# Side-chain substitutions in a minibinder against a DUF3617 family protein

The target was a DUF3617 family protein from Gammaproteobacteria. Its binding site consisted mainly of β-strands and their connecting loops, with a small contribution from helical residues.

Target sequence: MKIFSNLTLALLLASPSMVAYAHEEADEFCSELESFLISVKPEETRGLTLRTFWGARVEGDNIVMGSKTCEHDDYEPGKNLCSYLMEHSSTEFAGYNAKRILNCLASAPGIGQDVDIHSGSFSTTFGSPDRGALVDLDFLPDKEAGEMVLRLQADGY

Starting minibinder, 89 residues long: NLIKDEDGEKEQYPVTRKQMVEALEEYLKNVPLTEKQRALTESILAKAKILVKQYESEREFLDKLMGSLSDDEKILLMRVFQAYAYAHQ

Every structure and binding outcome described here was predicted by computer, and none was measured.

In the starting model, the binder's second strand and the loop before it ran alongside target residues Ile63 to Cys70, joined to them by backbone hydrogen bonds. The binder's third helix lay against target Ala56, Arg57, Val58 and Ile63, while its fourth helix met Trp54, Gly55, Met65 and Glu92. Each design below was made from, and compared with, the best one up to that point, called the reference. At first this was the starting binder.

1. With Val15→Ser, the binder was predicted to grip the target far worse. Binder Val15, in the second strand, had made a backbone hydrogen bond with target Ile63 and rested against Ile63 and Met65. The serine variant had no reliable placement on the target. Serine offers the same backbone groups, so the likely cost was a small, polar side chain in a nonpolar spot.

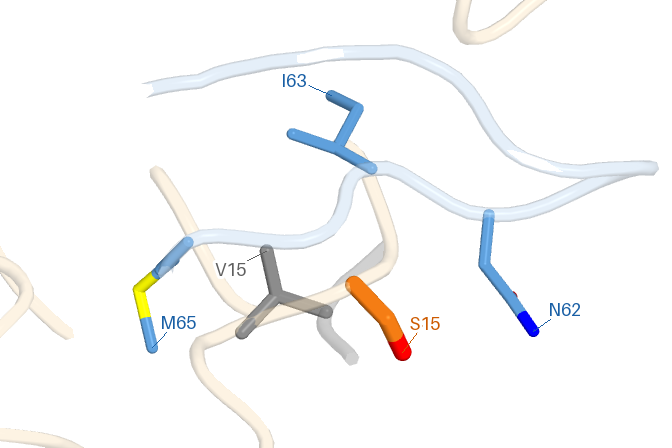
Val15→Ser laid onto the reference pose, with the old side chain in gray, the new one in orange, and target Asn62, Ile63 and Met65 in blue. Each close-up shows one of several predicted models, with close polar atoms joined by dashes; the description keeps to bonds found in a majority of the models.

2. Adding Leu62→Gln to the binder was expected to make binding far weaker. From the third helix, Leu62 had nestled against target Ala56, Arg57 and Ile63. With glutamine, the arrangement of the complex became uncertain, perhaps because a polar amide is costly to shield from water without hydrogen-bond partners.

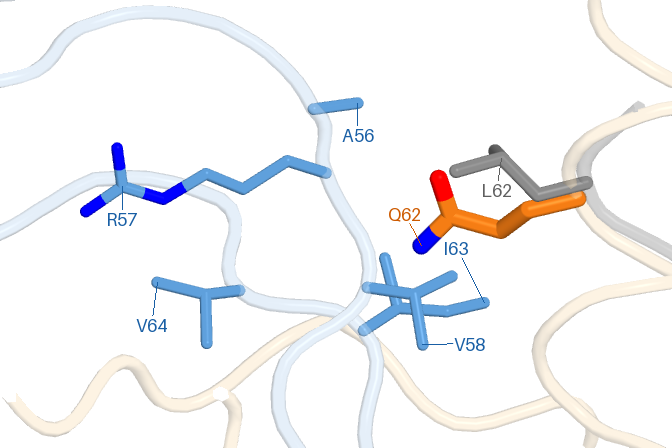
Leu62→Gln laid onto the reference pose, beside target Ala56, Arg57, Val58, Ile63 and Val64.

3. The variant carrying Lys10→Trp and Met78→Trp was modelled to bind far less tightly than the reference. Binder Lys10, in the second strand, had only grazed target Glu59, Lys68, Thr69 and Met86, whereas Met78, in the fourth helix, had lain against target Trp54 and Gly55. No dependable complex emerged. Either bulky ring may have been hard to accommodate, and their effects could not be separated.

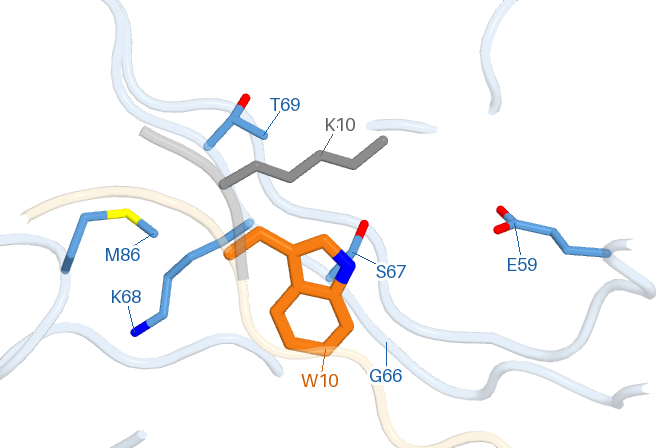
Lys10→Trp with target Glu59, Gly66, Ser67, Lys68, Thr69 and Met86.

4. With Leu62→Glu, the predicted complex seemed far more loosely bound, and its geometry was unresolved. The substitution put a negative charge where leucine had covered target Ala56, Arg57 and Ile63. Since neutral glutamine had also fared badly, losing the leucine's nonpolar fit was a simpler explanation than charge alone.

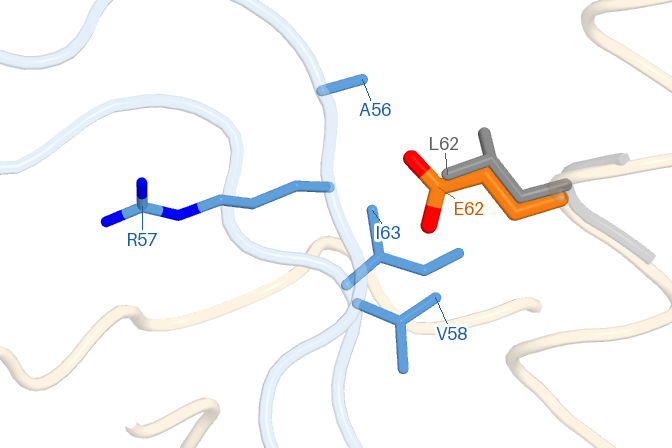
Leu62→Glu laid onto the reference pose, beside target Ala56, Arg57, Val58 and Ile63.

5. In the presence of Glu58→Arg, computed binding appeared greatly diminished. Binder Glu58, in the third helix, had leaned on target Ile63, and the arginine variant could not be positioned with any certainty. A positive charge might have seemed a good match for nearby target Asp61, and the contacts did not explain the loss.

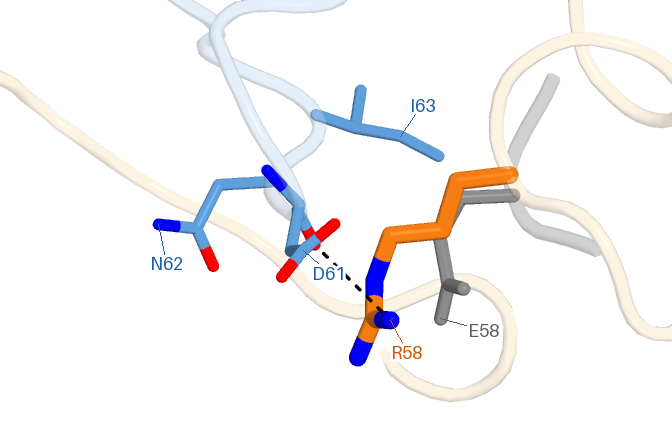
Glu58→Arg with target Asp61, Asn62 and Ile63.

6. Against the reference, Met78→Phe came out weaker in the prediction. The binder's flexible methionine had fitted against target Trp54 and Gly55, while the phenylalanine variant gave no trustworthy bound structure. Both side chains are nonpolar, which suggested that the trouble lay in the width and stiffness of the ring.

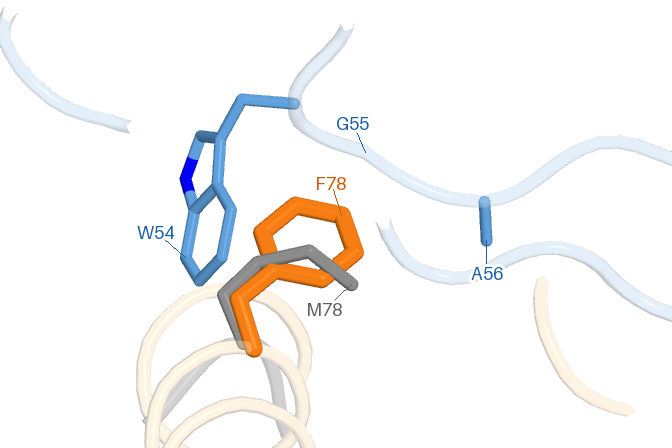
Met78→Phe laid onto the reference pose, beside target Trp54, Gly55 and Ala56.

7. With Glu58→Lys, the binder was predicted to grip the target about as well as before. Lysine kept the contact with target Ile63 and added a hydrogen bond to the backbone of Asp61, while binder Lys10 settled against target Thr69. These additions brought no clear benefit, and the substitution was not kept. They did suggest that positive charge alone had not been arginine's problem.

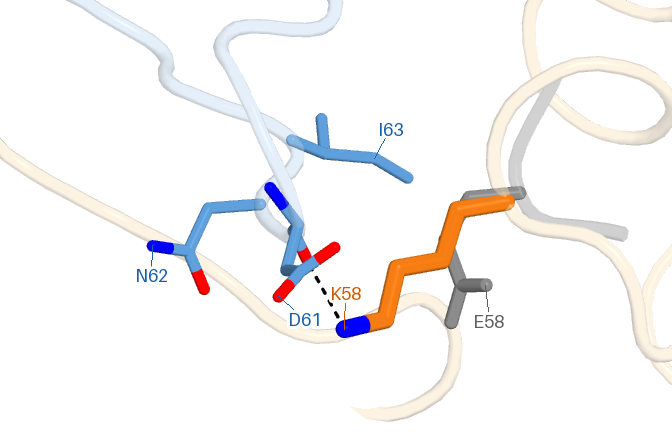
Glu58→Lys with target Asp61, Asn62 and Ile63.

8. Adding Leu62→Ile and Arg79→Met was expected to make binding far weaker. Binder Leu62 had sat against target Ala56, Arg57 and Ile63, while Arg79, in the fourth helix, had no consistent partner. The variant found no convincing position on the target. Isoleucine branches closer to the backbone than leucine and may have fitted poorly, although neither substitution was tested alone.

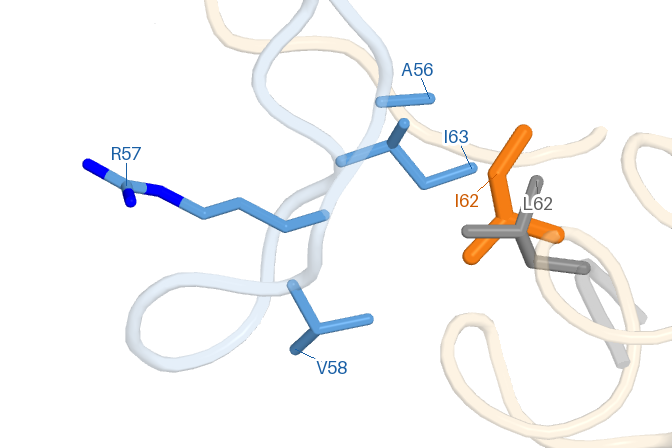
Leu62→Ile with target Ala56, Arg57, Val58 and Ile63.

9. The Arg79→Tyr variant was modelled to bind about as tightly as the reference. Neither the arginine nor the tyrosine made lasting contact with the target from the fourth helix, which probably explained why exchanging a charge for an aromatic ring mattered so little. The starting binder remained the reference.

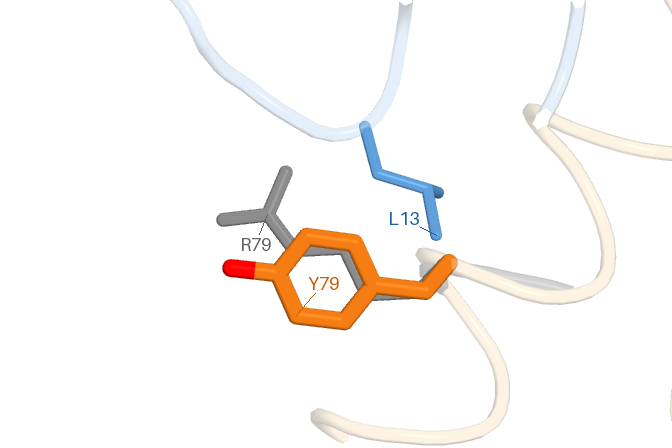
Arg79→Tyr with target Leu13, the earlier binder laid onto the variant's pose.

10. With Pro14→Ser, the predicted complex seemed far more tightly bound, and this design became the reference. In the binder's second strand, proline had touched target Asn62, and serine reached Val64 as well. Proline restricts the backbone and lacks an amide hydrogen, so removing it plausibly let the strand pair more comfortably. Binder Lys10 and Glu11 gained packing against target Thr69 and Lys68, respectively. In exchange, binder Gln12 lost its hydrogen bond to target Glu59, and binder Tyr13 and Val15 lost packing against Gly66 and Ile63. Binder Glu58 also came close to the like charge of target Asp61.

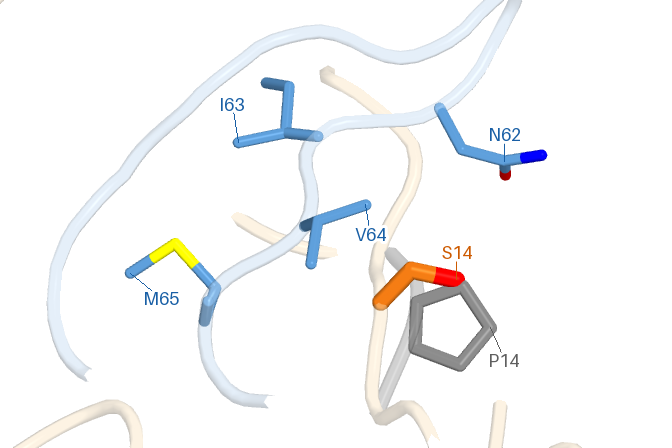
Pro14→Ser with target Asn62, Ile63, Val64 and Met65, the earlier binder laid onto the variant's pose.

11. In the presence of Glu58→Thr and Phe81→Val, computed binding appeared enhanced, and both were carried forward. Binder Glu58 had lain against target Asp61, Asn62 and Ile63, whereas neutral threonine met Val58, Asp61 and Ile63 without the charge conflict. In the fourth helix, Phe81 had touched target Trp54 and Met65, and valine kept only Met65. Binder Tyr13 now rested on target Trp54 and Gly66 and hydrogen-bonded to Thr91, while binder Ser14 left Asn62. Relief of repulsion, extra room for Tyr13 or both could have accounted for the gain.

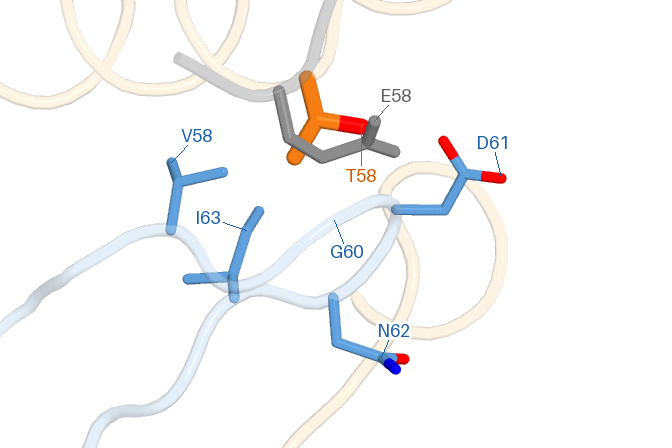
Glu58→Thr with target Val58, Gly60, Asp61, Asn62 and Ile63.

12. Against the new reference, Val81→Leu was predicted to be roughly equivalent and was not kept. Leucine touched target Met65 as valine had, but the binder shifted. Its Glu6 and Asp7 formed backbone hydrogen bonds with target Asp74 and His72, respectively, bringing Glu6 near a like charge. Binder Glu9 lost its hold on His72, and Glu11 its packing against target Lys68. The gains and losses may have cancelled.

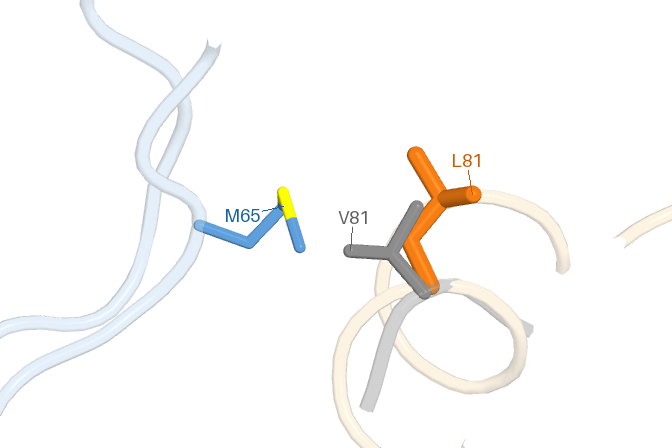
Val81→Leu with target Met65, the earlier binder laid onto the variant's pose.

13. With Tyr13→Trp, the modelled binder gripped the target about the same, so tyrosine stayed. This strand position kept its backbone hydrogen bonds with target Met65 and Gly66 and its packing against Gly66 and Thr91. Tryptophan traded target Trp54 for Lys68 and gave up the hydrogen bond to Thr91. Binder Gln12 regained its bond to target Glu59, while binder Glu11 lost packing against Lys68 and Met86. Either aromatic ring apparently served.

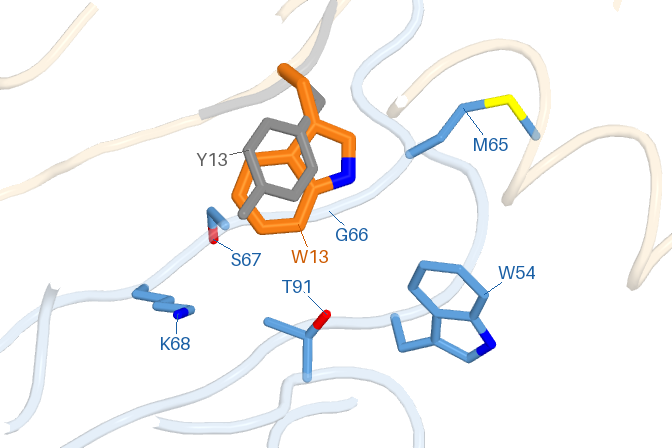
Tyr13→Trp with target Trp54, Met65, Gly66, Ser67, Lys68 and Thr91, the earlier binder laid onto the variant's pose.

14. Adding Gln12→Arg was expected to make little difference to binding, and the reference stood. Arginine preserved this strand residue's contacts with target Val64 and Ser67 and formed a salt bridge with Glu59. Binder Met66 reached target Ala56, while binder Ser14 lost Val64. Salt bridges often barely repay the cost of pulling charges from water, which may have applied here.

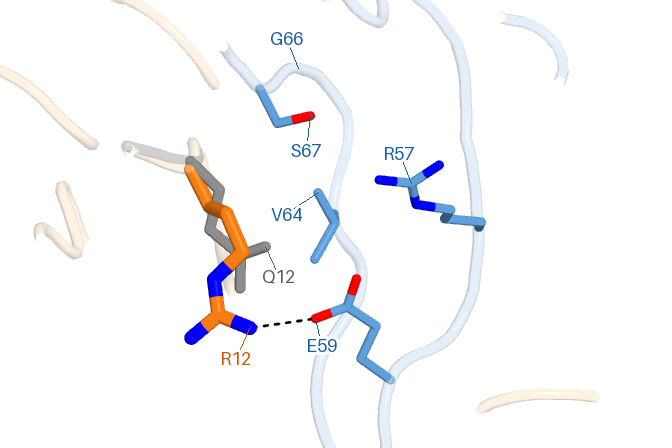
Gln12→Arg with target Arg57, Glu59, Val64, Gly66 and Ser67.

15. The Val15→His variant was predicted to bind less tightly than the reference. The backbone hydrogen bond to target Ile63 survived, but neighbours along the binder's strand suffered: Tyr13 lost its hydrogen bond and packing with target Thr91, and Ser14 lost contact with target Val64. Together with the serine result, this suggested that nonpolar, strand-favoring valine helped to keep the segment seated.

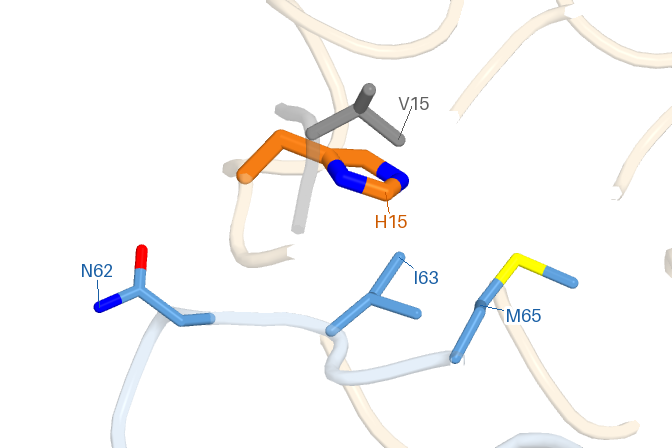
Val15→His with target Asn62, Ile63 and Met65.

16. With Met20→Leu, the computed complex seemed about as tightly bound, and methionine was retained. From the binder's first helix, Met20 had reached target Ile63, whereas the shorter leucine only brushed Ile63 and Met65. Binder Arg79 picked up a contact with target Glu92, and binder Met66 lost one with target Met65. The reach of Met20 therefore looked dispensable.

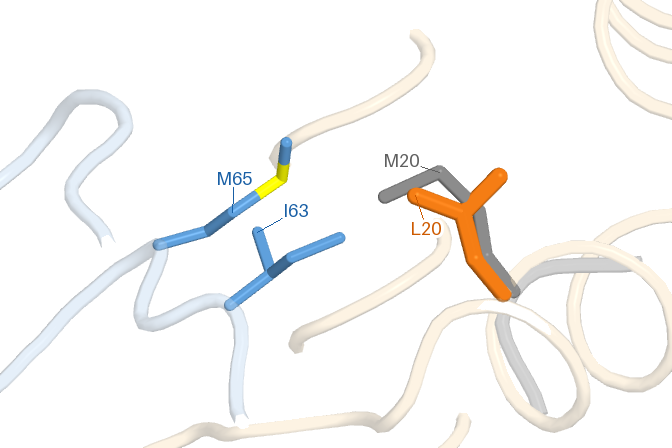
Met20→Leu with target Ile63 and Met65.

17. In the presence of Glu9→Trp, predicted binding appeared essentially unaffected, leaving the reference unchanged. This binder loop residue kept its backbone hydrogen bond with target Cys70, but exchanged its hydrogen bond and packing with His72 for contacts with Cys82, Ser83 and Met86. Binder Asp7 bonded to the backbone of His72, and binder Met20 met target Met65. Meanwhile, binder Glu11 lost Met86, and Tyr13 lost target Trp54 and its bond to Thr91, possibly offsetting the new surface.

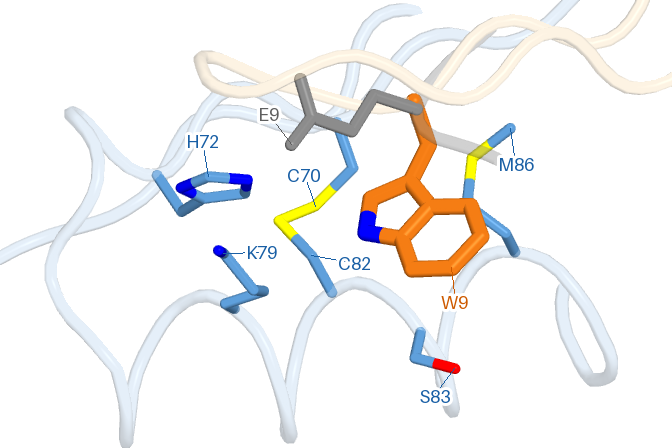
Glu9→Trp with target Cys70, His72, Lys79, Cys82, Ser83 and Met86.

18. Against the reference, Met78→Pro came out stronger in the prediction and was kept. Methionine had touched target Trp54, Gly55 and Met65, and proline held on to Trp54 and Met65. Binder Met66 moved from target Met65 to Ala56, and binder Arg79 came against target Glu92. Proline often disrupts helices, but here its compact ring may have let the fourth helix sit more snugly, consistent with the poorer showing of large aromatic residues.

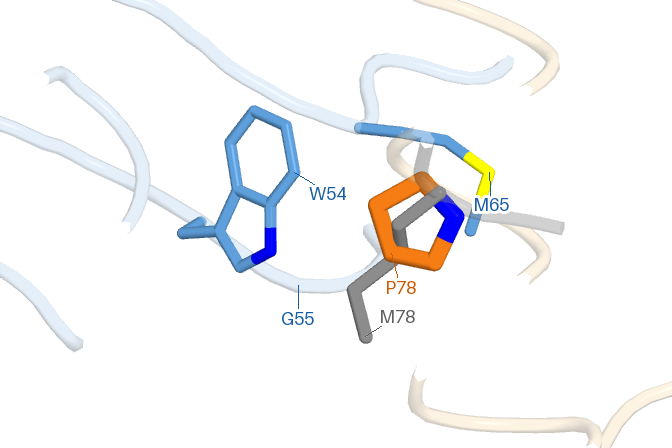
Met78→Pro with target Trp54, Gly55 and Met65.

Design 18 was the best overall, combining Pro14→Ser, Glu58→Thr, Met78→Pro and Phe81→Val. It was predicted to bind far better than the starting binder, and its interface was modelled with confidence.

Final sequence: NLIKDEDGEKEQYSVTRKQMVEALEEYLKNVPLTEKQRALTESILAKAKILVKQYESTREFLDKLMGSLSDDEKILLPRVVQAYAYAHQ

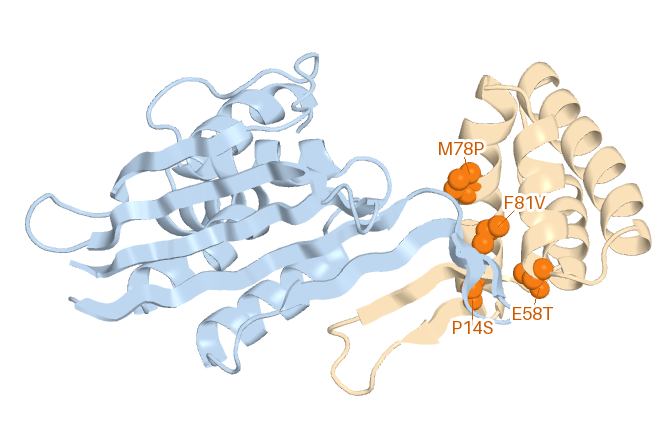
The whole final complex, with the target in pale blue, the binder in pale orange, and side chains that differ from the start as orange spheres.

The predictions favored a binder that paired its residues 9 to 15, backbone to backbone, with target Ile63 to Cys70. Along that stretch they preferred serine to proline at 14 and valine to serine or histidine at 15, and they accepted either tyrosine or tryptophan at 13. New side-chain contacts from positions 9 and 12 brought no net gain.

On the binder's helices, the predictions favored close, mostly nonpolar packing over target Trp54, Ala56, Val58, Ile63 and Met65. That meant leucine at binder position 62, compact proline at 78, and valine or leucine at 81. Neutral threonine at 58 suited the space beside target Asp61, although it was only tested together with Phe81→Val. In the final model, binder Phe61, Leu77 and Gln82 completed the patch, and Arg79 formed a salt bridge with target Glu92. The choices to avoid, by these predictions, were proline in the pairing strand, polar residues at 15 or 62, arginine at 58 and a bulky aromatic ring at 78.